# Side-chain replacements in a minibinder against a bacteriocin immunity protein

The surface that the binder covered on its target, a bacteriocin immunity protein, was built mainly from helices, with contributions from nearby loops. It mixed leucines and phenylalanines with acidic, basic and uncharged polar side chains.

Target sequence: MNKKLKLRAKQSLQNEAEITDKIVEIALKEAKDLTKNLPLPEALILDIAMFRLKLLLKIEPTELDLILFRDALKMADKFNENGEIVSNSLYGMRKSEFL

Starting binder, 79 residues: MTLKEFLEEVLEQVDKWLEKARKLQKKVEEAEKNGEPADPKDKYNFEKAKGLYIAYDEAADAAAIAVERYERREKKENN

A model of the two together, with the target as the first chain:
Amino acid sequence: MNKKLKLRAKQSLQNEAEITDKIVEIALKEAKDLTKNLPLPEALILDIAMFRLKLLLKIEPTELDLILFRDALKMADKFNENGEIVSNSLYGMRKSEFL
Amino acid sequence: MTLKEFLEEVLEQVDKWLEKARKLQKKVEEAEKNGEPADPKDKYNFEKAKGLYIAYDEAADAAAIAVERYERREKKENN
């Protein structure tokens, strides 16, 4: 999985940042921790890791990156939907800010 | 680096893009209040910043649930 993430990052980001084994390993570890013990496809774990990698490299994620990250985590959350209670919004004001 | 630190970085991006969108919104509104058309670049940048704010806010909600789920499992494994 580290080699796949590194290849994907070099193909898409090599002109924006230096891709080291260390930063790839950090991003992948955090993605695996978020999805620990869940039967997610490897592609979704890599999408989560790519989002984290962009944050670590200070490269602005696109809206597509954010959607893929959100959707991968929501698919993981379906596995535990009955056991968790979390606020609907962390800030509670987002819609009122622009309506 | 912990998963809470990851979530905090996502939340910082939410705040960043919310503030950028608010500044651009005020700039557009002030131009229109003065009877002039707002700069199309400011309108474009406002819609972009608004879109990124919404996307980050939804991503932060999903990340918060995932972090809380991870922490509950850690407690079970240690008991």
């Amino acid at each position: 999985m580290n080699k796949k993430l590194k290849l994907r990052a070099k193909q898409s980001l090599q002109n924006e940042a230096e891709i080291t084994d260390k930063i790839v390993e950090i991003a992948l570890k955090e993605a695996k921790d978020l999805t620990k013990n869940l039967p997610l496809p490897e592609a979704l774990i890599l999408d989560i890791a790519m989002f984290r990698l962009k944050l670590l490299l200070k490269i602005e994620p696109t809206e597509l990156d954010l959607i893929l990250f959100r959707d991968a985590l929501k698919m993981a959350d379906k596995f535990n939907e009955n056991g968790e209670i979390v606020s609907n919004s962390l800030y509670g004001m987002r819609k009122s800010e622009f309506l | 680096m912990t998963l809470k630190e990851f979530l905090e970085e996502v939340l910082e991006q939410v705040d960043k893009w919310l503030e950028k969108a608010r500044k651009l919104q005020k700039k557009v509104e002030e131009a229109e209040k003065n009877g002039e058309p707002a700069d199309p670049k400011d309108k474009y940048n406002f819609e972009k910043a608004k879109g990124l704010y919404i996307a980050y806010d939804e991503a932060a909600d999903a990340a918060a649930i995932a972090v809380e789920r991870y922490e509950r499992r850690e407690k079970k494994e240690n008991n």

All structures and outcomes below were computed, and none was confirmed by experiment. Each round made one or two replacements in the parent, the best binder up to that point, and only a variant that ranked higher took its place.

## Round 1: Y56F

Y56F removed a hydroxyl group from binder helix 2. The starting design could not be placed reliably on the target, so the partners of Y56 were unknown. Applied to the parent, the replacement was predicted to disfavor binding. The variant's placement was also uncertain, leaving no contacts to explain the result.

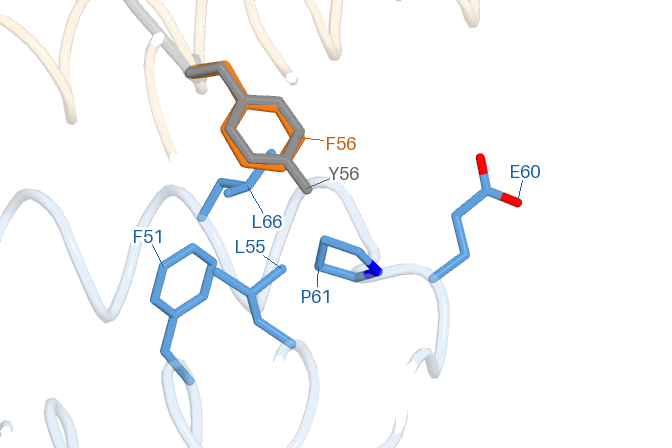
Y56F is shown with the old side chain in gray, the new one in orange, and target F51, L55, E60, P61 and L66 in blue. The close-ups each come from a single predicted structure, whose polar contacts are dashed; the description keeps to bonds found in a majority of the models.

## Round 2: D15A and L52I

D15A removed a charge from helix 1, while L52I moved a side-chain branch closer to the backbone of helix 2. Neither original residue had assignable contacts. The pair was classed as reducing predicted affinity. No dependable complex emerged, and the two effects could not be separated.

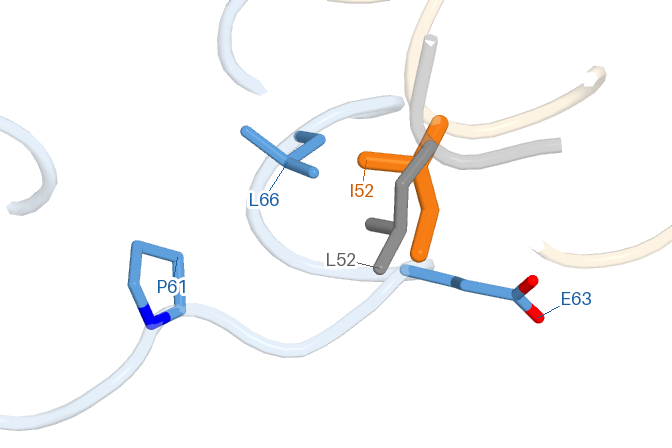
L52I is shown with target P61, E63 and L66.

## Round 3: R22Y and Y53D

R22Y put an aromatic ring on helix 1, and Y53D exchanged one for a carboxylate on helix 2, again at positions without known partners. In this variant, modelled binding was weaker than in the parent. Its position on the target stayed unresolved, as did the cause, and the starting design remained the parent.

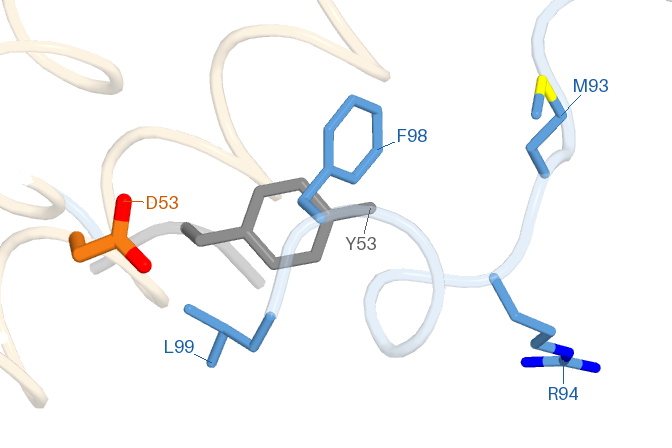
Y53D is shown with target M93, R94, F98 and L99.

## Round 4: A66L

A66L enlarged a helix 2 alanine whose contacts were unknown. This replacement favored binding in the prediction and was carried forward. The binder now took up a well-defined position, with its L66 resting against target A76 and D77. Leucine probably reached a surface that the methyl group of alanine could not, helping to seat the helix.

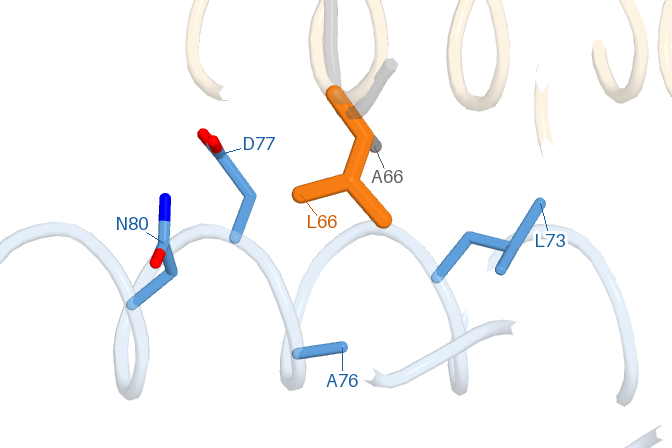
A66L is shown with target L73, A76, D77 and N80, with the old binder superimposed on the new placement.

## Round 5: Y56N

In the new parent, binder Y56 hydrogen-bonded to target E60 and lay against target P61 and L66. Its replacement by asparagine was computed to be affinity-reducing, and the binder lost its defined position. Asparagine is polar but short, whereas the phenylalanine of round 1 had a ring but no hydroxyl. Together, the results suggested that this site used both features of tyrosine.

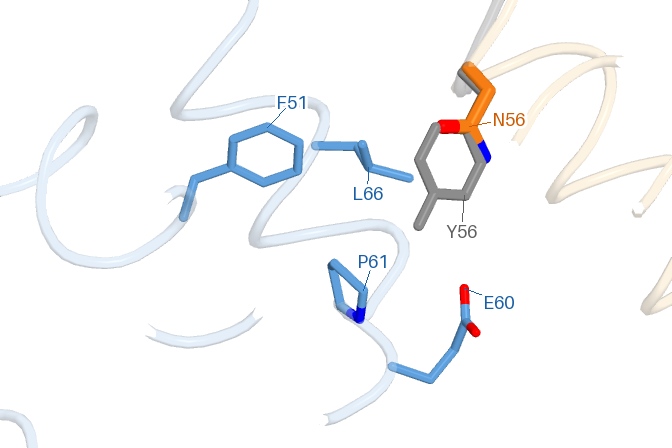
Y56N is shown with target F51, E60, P61 and L66, with the variant superimposed on the parent's placement.

## Round 6: L52R

L52R introduced a positive charge where the binder's leucine had leaned on target E63. The variant was expected to bind more weakly than the parent, and no reliable complex was obtained. An acidic neighbor was thus no guarantee that arginine would help; the long, flexible side chain may have fitted less well than leucine.

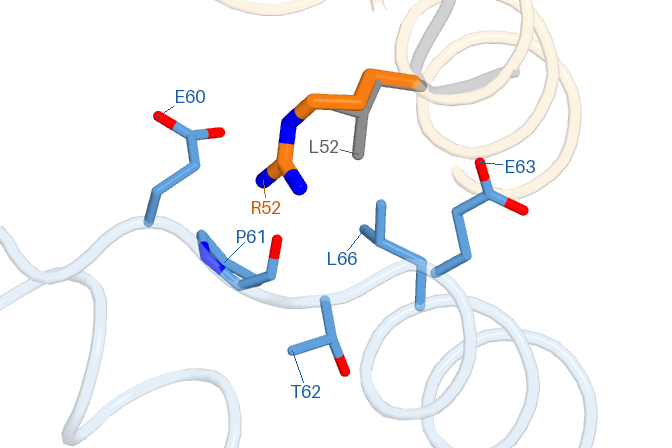
L52R is shown with target E60, P61, T62, E63 and L66, with the variant overlaid on the parent's placement.

## Round 7: V10K and Y70L

V10K replaced a helix 1 valine that touched target F51, and Y70L replaced a helix 2 tyrosine that lay against target K36 and N80. Applied together, they were predicted to disfavor binding strongly. The variant had no trustworthy placement. A charge beside a nonpolar patch, the loss of a broad aromatic ring, or both could have been responsible.

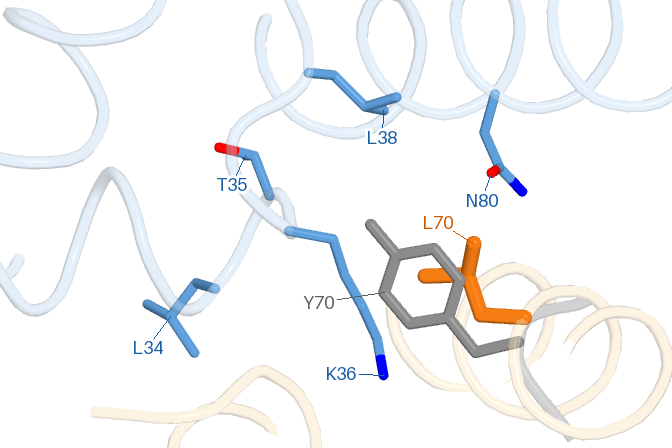
Y70L is shown with target L34, T35, K36, L38 and N80, with the variant overlaid on the parent's placement.

## Round 8: R69S

R69S shortened a helix 2 residue that had pressed against target D77 and formed a salt bridge with it. The prediction classed it as strongly affinity-enhancing, and the variant became the parent.

Binder S69 hydrogen-bonded to target D77 and N80, and its backbone also bonded to N80. Nearby, binder R72 gained a salt bridge with target E81 and binder R73 a hydrogen bond to the backbone of target N80, although binder M1 left target R52. The small serine probably let this end of the helix settle closer, bringing its neighbors within reach of partners.

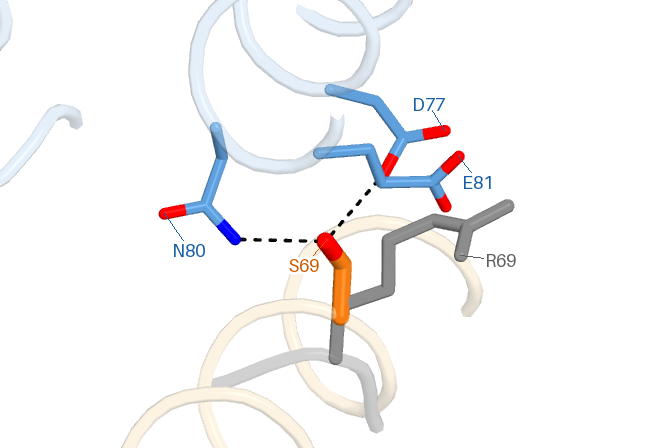
R69S is shown with target D77, N80 and E81.

## Round 9: V10I and W17K

V10I and W17K both altered helix 1. In this parent, V10 no longer had a consistent partner, while W17 rested on target E60. The variant's computed binding was stronger than the parent's, and both replacements were kept.

Binder I10 reached target F69, and binder K17 formed a salt bridge with target E60. Binder M1 also regained target R52, and binder L52 met target E60. Added nonpolar bulk and a complementary charge were both plausible contributors, but neither was tested alone.

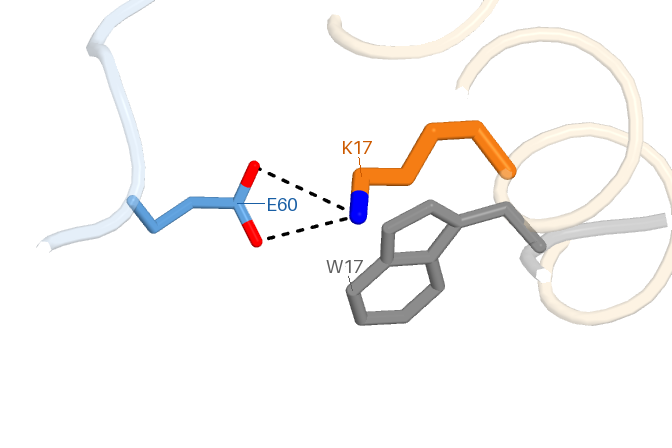
W17K is shown with target E60.

## Round 10: L66H

L66H placed a polar ring where the binder's leucine had nestled among target L73, A76 and D77. It heavily disfavored modelled binding and was discarded.

Histidine still touched target L73 and D77, and hydrogen-bonded to D77 and the backbone of target L34, but lost A76. Helix 1 contacts shifted too: binder F6 left target F51, R52 and L55 for L73, while binder L3 met target K36 and binder I10 met target F51. The added hydrogen bonds apparently did not repay the disturbed nonpolar packing.

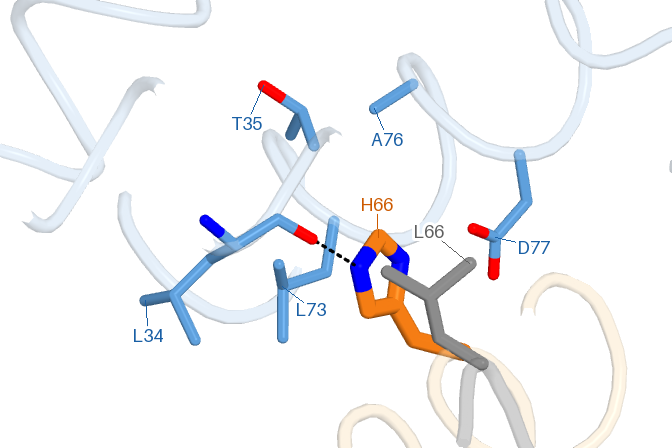
L66H is shown with target L34, T35, L73, A76 and D77.

## Round 11: L11Y

L11Y enlarged a helix 1 residue with no persistent target contact. It was predicted to be affinity-neutral, so the parent was retained. Tyrosine found no regular partner either, and binder M1 lost its contact with target R52. Position 11 seemed to lie outside the working interface.

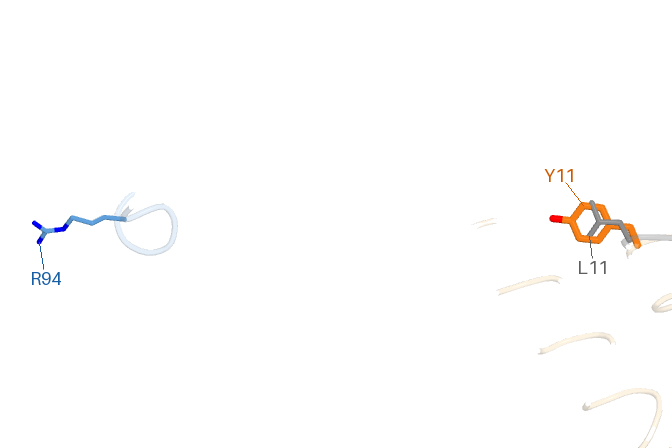
L11Y is shown with target R94.

## Round 12: I65Q

I65Q put a polar amide on helix 2, where isoleucine had only grazed target D77. Expected binding was about as strong as in the parent, which stayed in place. Glutamine likewise just brushed D77, probably too lightly for its chemistry to matter.

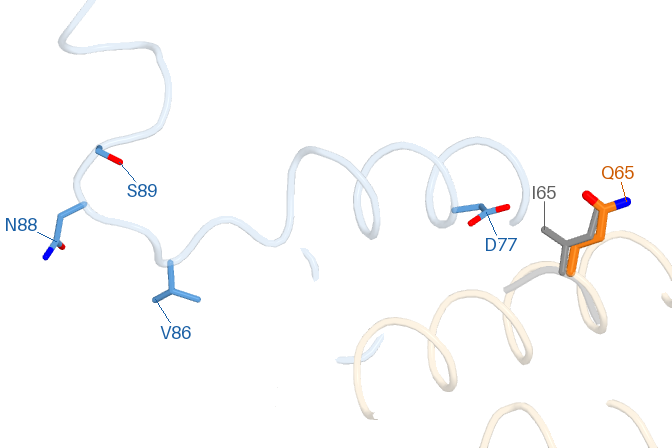
I65Q is shown with target D77, V86, N88 and S89.

## Round 13: Y70F

Y70F removed the hydroxyl from a binder tyrosine that hydrogen-bonded to the backbone of target L34 and lay against target T35, K36 and N80. Applied to the parent, it left predicted binding about the same and was not adopted.

Phenylalanine lost the hydrogen bond but kept the packing and added target L38. Elsewhere, binder M1 and E9 parted from target R52, and binder Y56 from target P61. The ring therefore appeared to matter more than the hydroxyl at position 70.

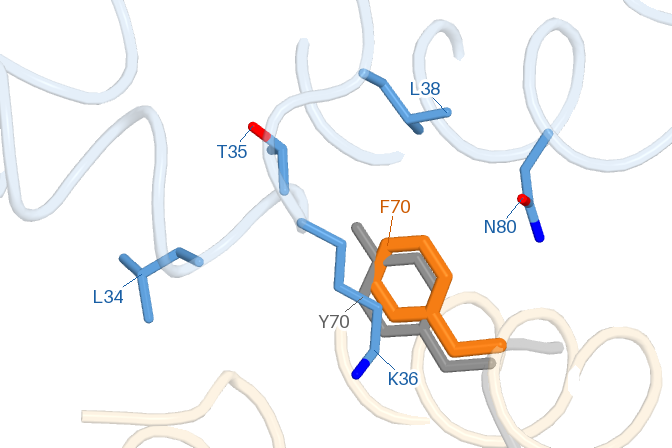
Y70F is shown with target L34, T35, K36, L38 and N80.

## Round 14: S69R

S69R restored arginine where the parent's serine hydrogen-bonded to target D77, N80 and E81. The reversal was classed as lowering computed affinity, so serine stayed. Arginine formed salt bridges with target D77 and E81 but lost the bonds to N80. As in round 8, close hydrogen bonding seemed to suit this site better than charge pairing by a long side chain.

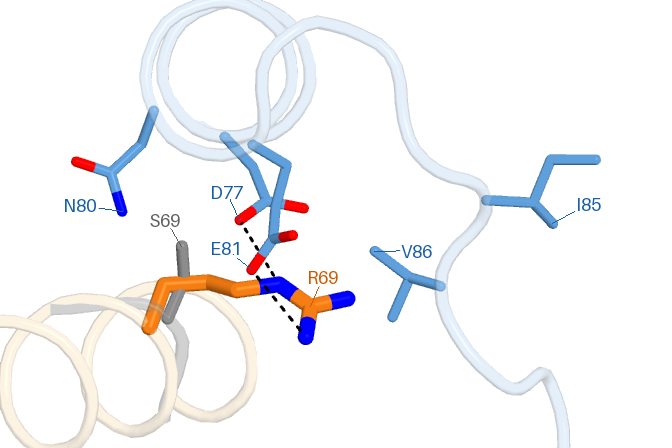
S69R is shown with target D77, N80, E81, I85 and V86.

## Round 15: E58V and S69Y

E58V removed a helix 2 carboxylate paired with target R70, while S69Y replaced the serine bonded to target D77, N80 and E81. Modelled binding was far weaker than in the parent, and the variant could not be positioned with confidence. The missing salt bridge, crowding by tyrosine, or both may have unseated the helix.

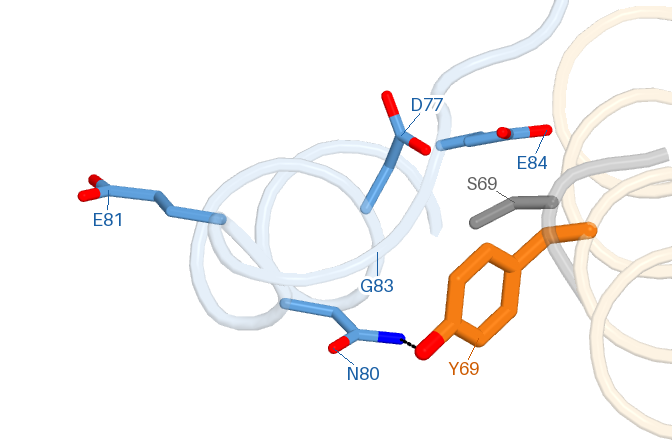
S69Y is shown with target D77, N80, E81, G83 and E84.

## Round 16: L3H and L52I

L3H replaced a helix 1 leucine resting on target L34, and L52I replaced a helix 2 leucine resting on target E60. Together they were predicted to disfavor binding strongly, and neither was kept.

Binder H3 only skimmed target L34 and K36, while binder I52 lay against target T62 and E63. Binder F6 lost target F51 and L55, binder Y56 exchanged its hydrogen bond to target E60 for contact with F51, and binder Y70 gained target L38. Either replacement could have driven this rearrangement. L52I had also been part of the unfavorable pair in round 2, but was never examined alone.

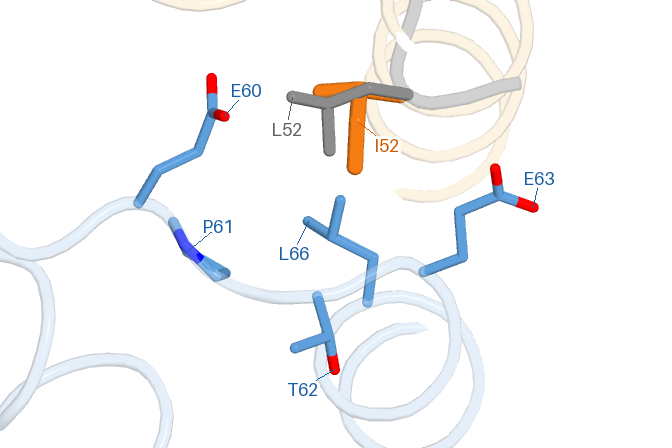
L52I is shown with target E60, P61, T62, E63 and L66.

## The resulting design and the target's preferences

The best design was the round 9 variant, carrying V10I, W17K, A66L and R69S. It ranked far above the start, and its interface was predicted with confidence.

Final binder sequence: MTLKEFLEEILEQVDKKLEKARKLQKKVEEAEKNGEPADPKDKYNFEKAKGLYIAYDEAADAAAILVESYERREKKENN

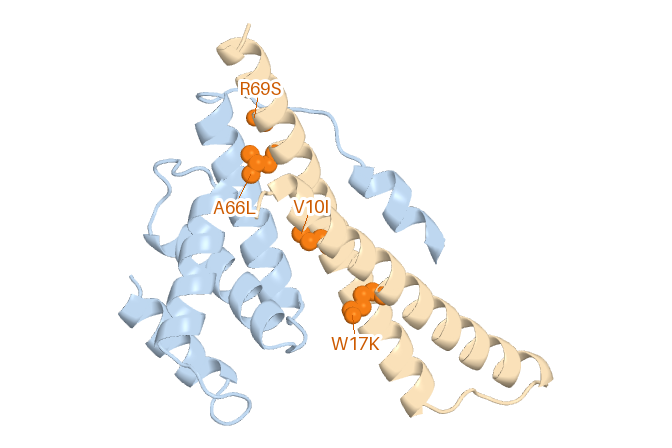
The whole final complex is shown with the target in pale blue, the binder in pale orange, and side chains that differ from the start as orange spheres.

The predictions favored a nonpolar center. Binder position 66 did best with leucine, lying against target L73, A76 and D77. Binder F6 covered target L34, F51, R52, L55 and F69, flanked by binder L3 and I10. F6 was never replaced, but it lost contacts in two of the variants that fell far below their parent.

Around this center, the predictions favored closely fitted polar groups: a small serine at binder position 69 for target D77, N80 and E81, and tyrosine at position 56 for target E60, P61 and L66. Binder position 70 accepted either tyrosine or phenylalanine. Salt bridges joined binder E9, K17, E58, R72 and E74 to target R52, E60, R70, E81 and K36, respectively, although their individual value was not established.

The single replacements at binder positions 11 and 65 made little difference. The choices to avoid, according to the predictions, were alanine or histidine at 66, a bulky residue at 69, phenylalanine or asparagine at 56, and arginine at 52. New hydrogen bonds or salt bridges did not raise predicted affinity when they came at the expense of the existing fit.